Stepwise editing of a minibinder against a Thermanaerothrix MarR-type protein

The surface covered by the binder was a mostly helical stretch of an HTH marR-type domain-containing protein from Thermanaerothrix, bearing acidic, basic and nonpolar side chains. All structures and effects on binding described here were computed, not measured.

Target sequence: MTADLEHCVQEVVDVVMGVSRVIRSQMRRHRDPRMSVPQFRALIFIRRQMASVSDLAEHLGLTRPTTTALVDKLVRMGWVERVGDARDRRRVRLRLTQAGEAILAAAQARTQTYFLSLLAGLSPSERDCVLQAMQILRRSVLTEAPEVPSRIEGEVA

Starting binder, 65 residues with two helices: MNSYFRRLFIFVAVAYANRGAFIRRRYRDGEISREEARRLLRRSRRNMRAHFRDIAQDERDLKSL

Structure prediction before any mutation:
């Protein structure tokens, strides 16, 4: 691995971690006041994937009973619904309702407005450079088919 | 502290330890000056502490559940 590649990797990790922290802070600040922070984090996770309660508990670092109580409240608020898994009816998956999607979209819109203000001073060439860099990262890091089955859990930290 | 949040703290600490090692190596290899290395290390520690504060706040928020 060359020194230039190592430098690139370190910068990507450093900047992505920093930007992610800013996004979390702004999303938390702009969330609907009816929603607690744990509820907000649960909704974001559920939107990303058709997760079970166990998946959500693992992600949030909560016990299953605590997570079940959290999900029950999200369902009562009308933000989340339980759906059956077509492959196994004993498995229950979580999905955002239209109201749940709308509440997250509002927080995202306000967060996006904040980032528009931060990036407003970029020149057109700087914006293009950022876009190209993001497209490269998406292709290289975010769009992959795993060669190793997912049953190899906890193998790499 | 919940074990999930402890692991997250450790993950951040390791990432920033690796960052610090990289900055020191650049200095040893003559790529950056001593003053620049000190500046980058101070920035790195500041960013790490900001991550720690955010993680601690998230844990407190979950306990209010």
């Amino acid at each position: 691995m060359t020194a230039d590649l190592e430098h690139c990797v370190q910068e990507v990790v450093d900047v992505v971690m920093g930007v992610s922290r800013v996004i979390r802070s702004q999303m938390r600040r702009h969330r609907d006041p009816r929603m607690s922070v744990p509820q907000f984090r649960a909704l974001i996770f559920i939107r990303r994937q058709m997760a079970s309660v166990s998946d959500l508990a693992e992600h949030l670092g909560l016990t299953r009973p605590t997570t079940t109580a959290l999900v029950d409240k999200l369902v009562r608020m009308g933000w989340v619904e339980r759906v059956g898994d077509a492959r196994d009816r004993r498995r229950v998956r979580l999905r955002l309702t239209q109201a749940g999607e709308a509440i997250l979209a509002a927080a995202q819109a306000r967060t996006q407005t904040y980032f528009l203000s931060l990036l407003a001073g970029l020149s057109p060439s700087e914006r293009d450079c950022v876009l190209q860099a993001m497209q490269i990262l998406r292709r290289s890091v975010l769009t992959e088919a795993p060669e190793v089955p997912s049953r190899i859990e906890g193998e790499v930290a | 502290m919940n074990s999930y949040f402890r692991r997250l703290f450790i993950f951040v600490a390791v990432a920033y330890a690796n960052r610090g090692a990289f900055i020191r190596r650049r200095y040893r290899d003559g790529e950056i000056s001593r003053e620049e290395a000190r500046r980058l290390l101070r920035r790195s520690r500041r960013n790490m502490r900001a991550h720690f504060r955010d993680i601690a706040q998230d844990e407190r928020d979950l306990k209010s559940l």

Each step was compared with the baseline, the best design up to that point, and its edits were discarded unless stated otherwise. All edits refer to the binder.

(1) Tyr4→Trp + Phe22→Val enlarged one aromatic side chain of the first helix and removed another. Neither original residue had assignable contacts, because the starting binder could not be reliably placed on the target. The pair was predicted to weaken binding. Placement remained uncertain, leaving no structural explanation.

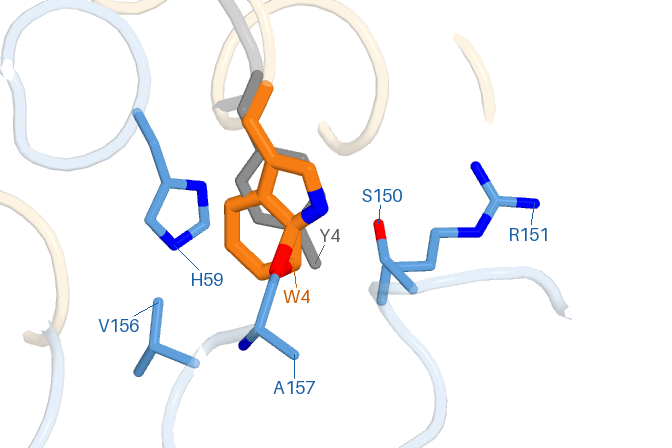
Tyr4→Trp near target His59 and Arg151, with the old binder superimposed on the new pose (old side chain gray, new orange, target residues blue). Throughout, dashed lines are the polar contacts of just the one model drawn; some don't hold up in repeat predictions, and the text doesn't count them.

(2) Asp54→Glu + Leu62→Gln lengthened an acid and made a nonpolar site polar in the second helix, where partners were likewise unknown. Predicted binding was essentially unchanged, and the binder still lacked a dependable position.

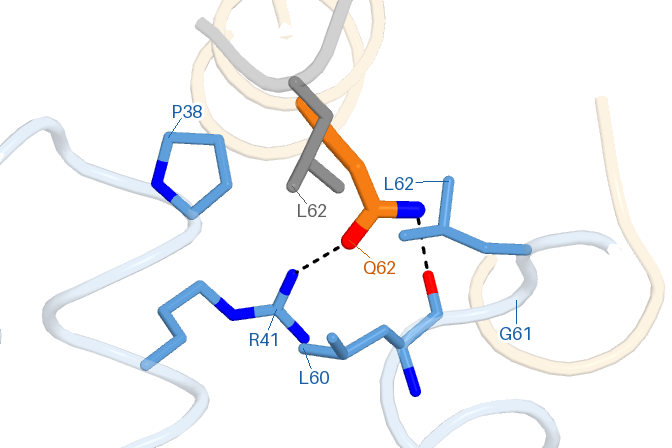
Binder Leu62→Gln with target Pro38, Arg41 and Leu60.

(3) Asn18→Arg + Arg25→Lys added a positive charge to the first helix and exchanged another, again at sites without defined contacts. This variant was a poorer predicted binder, and its model was too uncertain to show why.

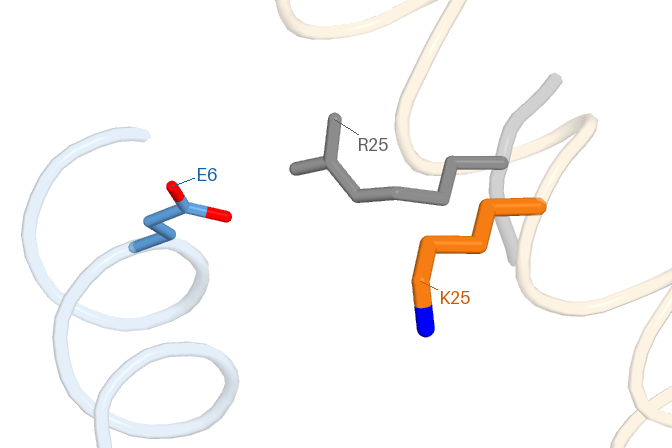
Arg25→Lys with target Glu6.

(4) Phe22→Leu + Glu31→Gln replaced a ring with a branched chain and neutralized a loop residue in the still unplaced binder. The result was a predicted loss, with no trustworthy contacts to interpret.

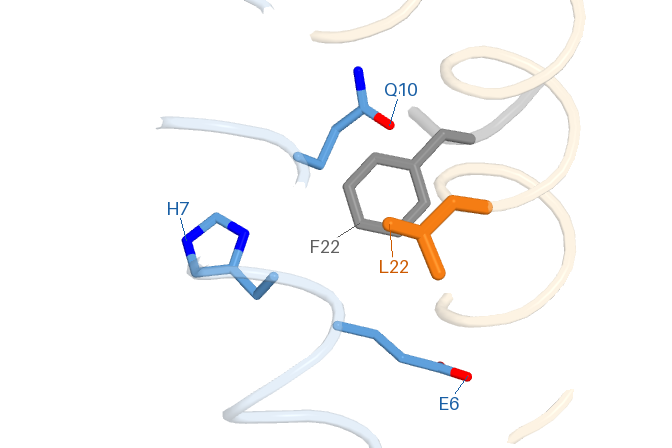
Phe22→Leu with target Glu6, His7 and Gln10.

(5) Ala15→His + Phe22→Tyr added hydrogen-bonding groups at two first-helix sites with no established partners. The variant was predicted to bind far more tightly and became the baseline. A defined interface emerged: His15 lay against target Val13, Asp14 and Met17 and hydrogen-bonded to Asp14, while Tyr22 rested on target Glu6 and Gln10 and hydrogen-bonded to His7. The two rings, two turns apart, probably fixed the register of the helices.

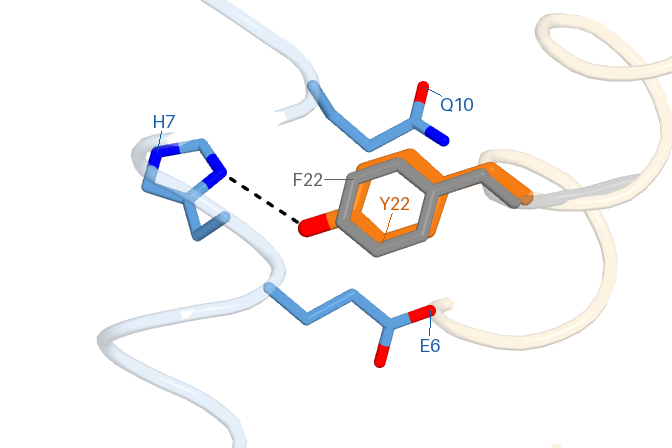
Phe22→Tyr with target Glu6, His7 and Gln10.

(6) Phe11→Tyr + Tyr22→Arg altered the rings contacting target Met17 and target Glu6, His7 and Gln10, respectively. The edits were expected to reduce affinity sharply. The binder could no longer be placed reliably, perhaps because one or both sites needed a less polar packing surface.

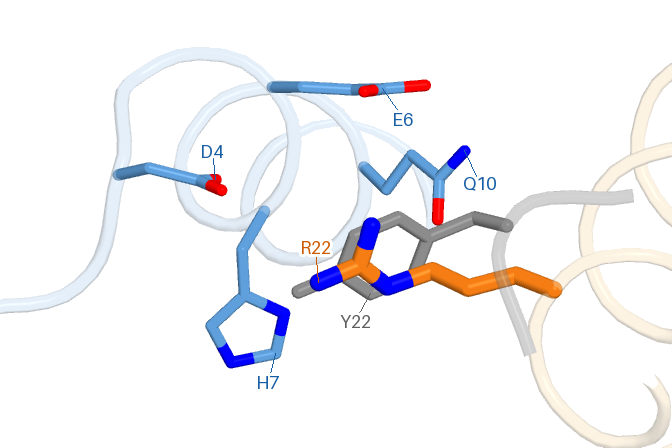
Tyr22→Arg with target Asp4, Glu6, His7 and Gln10.

(7) Asp54→Glu + Leu65→Val changed an acid salt-bridged to target Arg21 and Arg28, and the terminal residue, which touched target Pro38, Leu62, Thr66 and Leu70. Predicted affinity stayed about level. Glu54 kept only packing against target Arg21, and Val65 reached only target Leu70, suggesting that the lost contacts contributed little in this design.

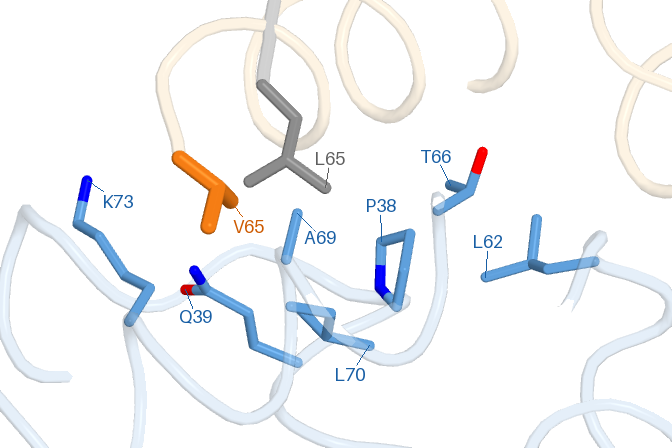
Leu65→Val with target Pro38, Leu62, Thr66 and Leu70.

(8) Arg7→Lys + Arg25→Tyr replaced two first-helix arginines, the former without a stable partner and the latter paired with target Glu6. The design was predicted to bind more weakly. Neither new residue held a contact, although binder Tyr22 gained packing against target His7. Loss of the salt bridge was the likeliest cause.

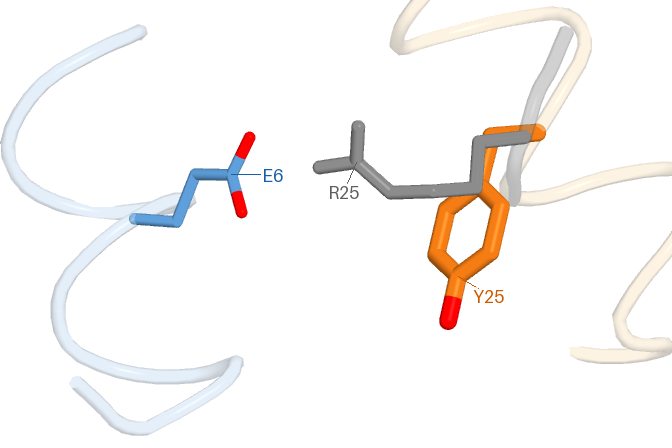
Arg25→Tyr with target Glu6.

(9) Tyr16→Ala + Arg19→Glu also fell in the first helix. Tyr16 had only grazed target Asp14, whereas Arg19 had formed salt bridges with target Glu11 and Asp14 and a hydrogen bond to the Gln10 backbone. A large predicted loss followed, and the binding mode became uncertain. A carboxylate facing two acids was probably repelled, though the missing tyrosine may also have mattered.

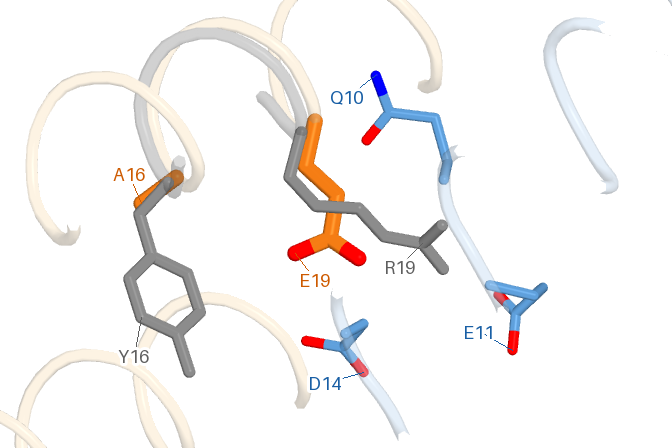
Tyr16→Ala + Arg19→Glu with target Gln10, Glu11 and Asp14.

(10) His51→Tyr + Leu62→His changed second-helix residues lying against target Met17 and Arg21, and target Pro38 and Leu62, respectively. The pair was predicted to strengthen binding and was carried forward. Tyr51 kept the same partners, while His62 contacted target Pro38 and Leu60 and hydrogen-bonded to Arg41 and the Leu60 backbone. Binder Asp54 traded its salt bridge with target Arg21 for a hydrogen bond to target Ser25. The new polar bonds plausibly helped, as might the larger ring at position 51.

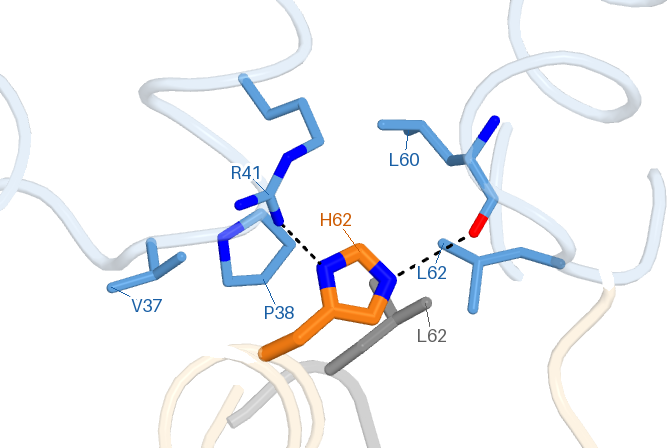
Binder Leu62→His with target Pro38, Arg41, Leu60 and Leu62.

(11) Arg19→Lys + Leu65→Arg edited the residue bridging target Glu11 and Asp14 and the terminus resting on target Pro38. This was a much poorer predicted binder. Lys19 kept the salt bridge to target Glu11 but not to Asp14; Arg65 touched target Ser36 and approached the like charge of target Arg31. Binder His62 also lost hold of target Leu60. Both repulsion and the loss of arginine's broad guanidinium group could have contributed.

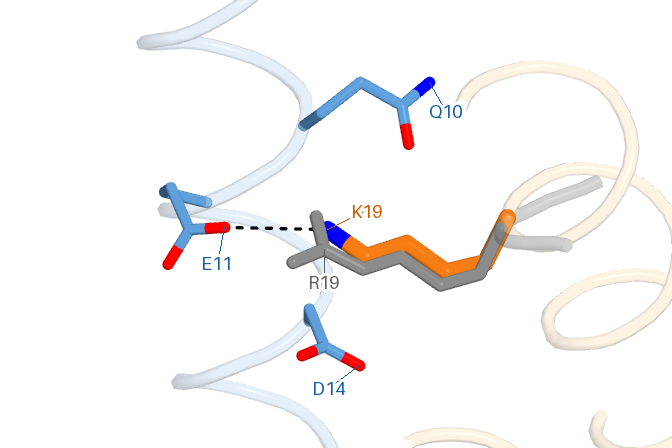
Arg19→Lys with target Gln10, Glu11 and Asp14.

(12) Tyr22→Phe + Glu31→Lys removed the hydroxyl from a residue hydrogen-bonded to target His7 and reversed the charge of an unengaged loop residue. The edits were expected to enhance affinity, and both entered the baseline. Phe22 lay across target Glu6, His7 and Gln10, Lys31 brushed target Ala3, and binder Arg26 settled against target His7. The hydrogen bond thus appeared dispensable, pointing to His15 as the likelier source of the gain in step 5. Lysine may also have suited the target's acidic amino-terminal region.

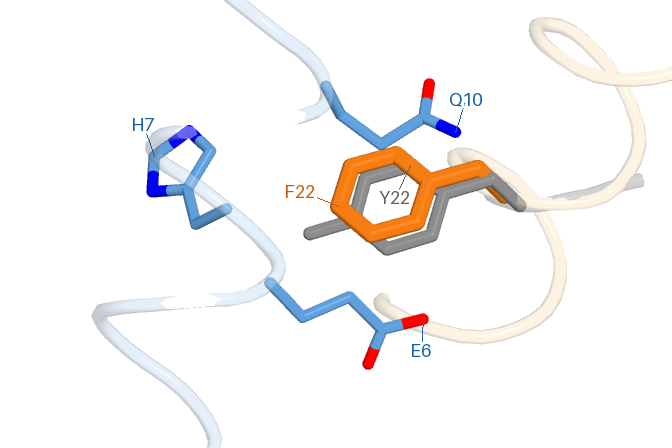
Tyr22→Phe with target Glu6, His7 and Gln10.

(13) Leu8→Arg + Asn18→Ile replaced a first-helix leucine that skimmed target Arg24 and an asparagine with no lasting contact. Binding was predicted to weaken. Arg8 pressed against target Arg24 and lay near target Arg41, while Ile18 scarcely reached target Gln10. Binder Asp54 lost its bonds to target Arg24 and Ser25, and binder Val12 left target Met17, consistent with repulsion disturbing the interface.

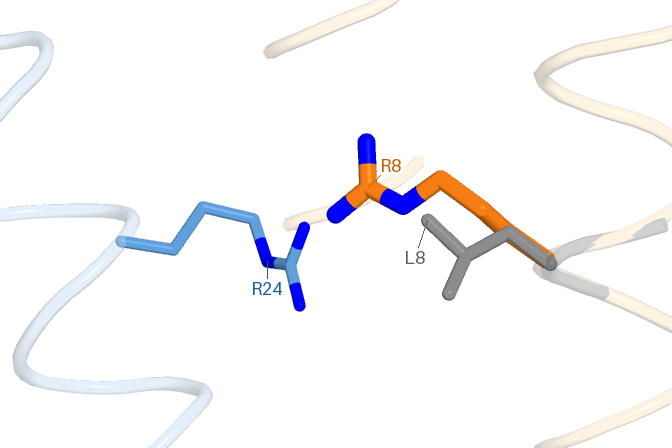
Leu8→Arg with target Arg24.

(14) Phe9→Tyr + Asn18→Ile changed two first-helix residues that had no persistent target contact. The outcome was a predicted loss. Tyr9 remained unengaged and Ile18 only grazed target Gln10, so the contacts did not explain it. Ile18 may therefore have contributed to the loss in step 13 as well.

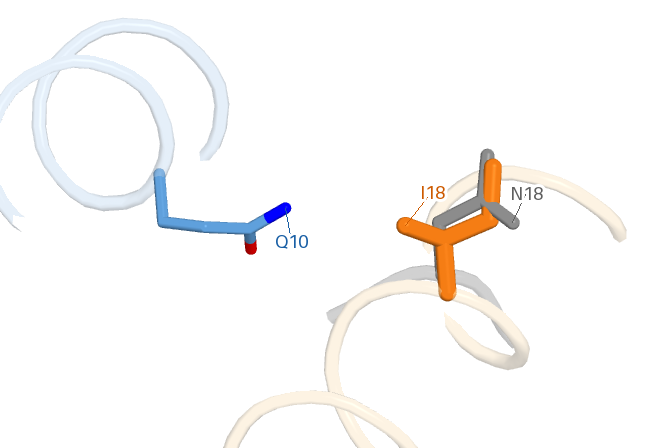
Asn18→Ile with target Gln10.

(15) Leu8→Arg + Glu35→Arg placed arginines at the site skimming target Arg24 and at a second-helix site without a partner. The combination was expected to reduce affinity. Arg35 found no stable contact, and Arg8 again sat near target Arg24. Binder Asp54 switched from target Arg24 and Ser25 to Arg21, and binder Asp58 lost its salt bridge to target Arg41. The added positive charge probably upset this network.

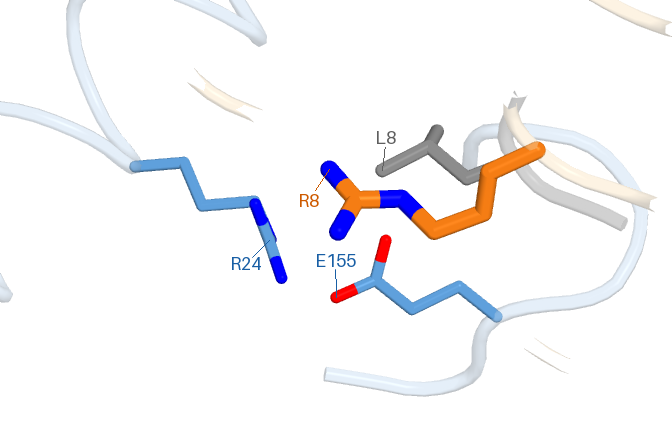
Leu8→Arg with target Arg24 and Glu155.

(16) Ser3→Pro + Leu8→Arg changed residues in light contact with target Glu58 and Gly61, and target Arg24, respectively. The variant was predicted to bind more weakly. Pro3 held no contact, binder Tyr4 left target His59, and Arg8 lay close to target Arg24 and Arg41, with binder Asp54 switching partners as before. Repulsion was the likely common factor in the Arg8 variants, although proline may also have altered the start of the helix.

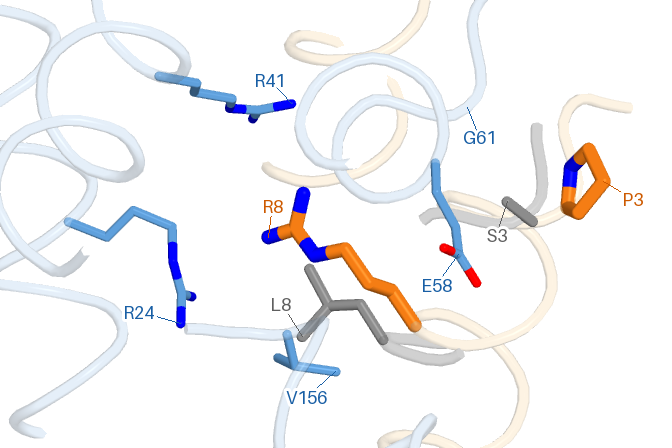
Ser3→Pro + Leu8→Arg with target Arg24, Arg41, Glu58 and Gly61.

The best design came from step 12 and carried Ala15→His + Glu31→Lys + His51→Tyr + Leu62→His, with position 22 back at its original phenylalanine. It was a far better predicted binder than the start and had a confidently modelled interface.

Final sequence: MNSYFRRLFIFVAVHYANRGAFIRRRYRDGKISREEARRLLRRSRRNMRAYFRDIAQDERDHKSL

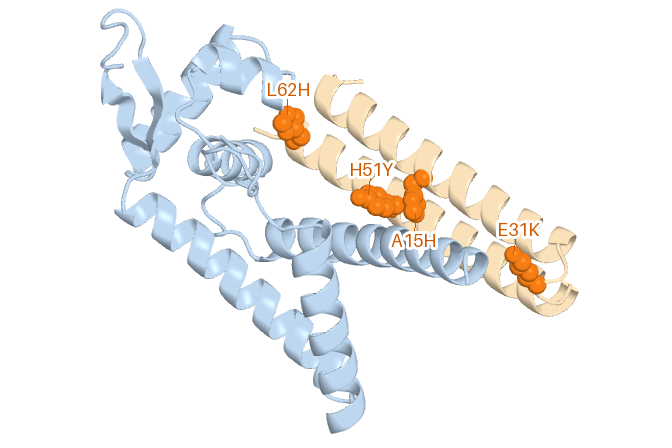
The final complex, with the target pale blue, the binder pale orange and side chains differing from the start as orange spheres.

Along the target's amino-terminal helix, the predictions favored rings for packing and arginines opposite acids. Binder His15 hydrogen-bonded to target Asp14, Phe22 covered target Glu6, His7 and Gln10, Arg19 paired with target Glu11 and Asp14, and Arg25 paired with target Glu6. Binder Phe11, Val12 and Tyr51 supplied nonpolar surface around target Met17. Over the basic patch of target Arg24, Arg28 and Arg41, the favored design presented the acids Asp54 and Asp58. Nearby, binder His62 combined packing with hydrogen bonds to target Arg41 and the Leu60 backbone.

The predictions disfavored variants that lost the ring at binder position 22, replaced Arg19 (even with lysine) or Arg25, altered Asn18, or put arginine near target arginines at binder positions 8 or 65. Because every step combined two edits, these preferences for single positions remain inferences.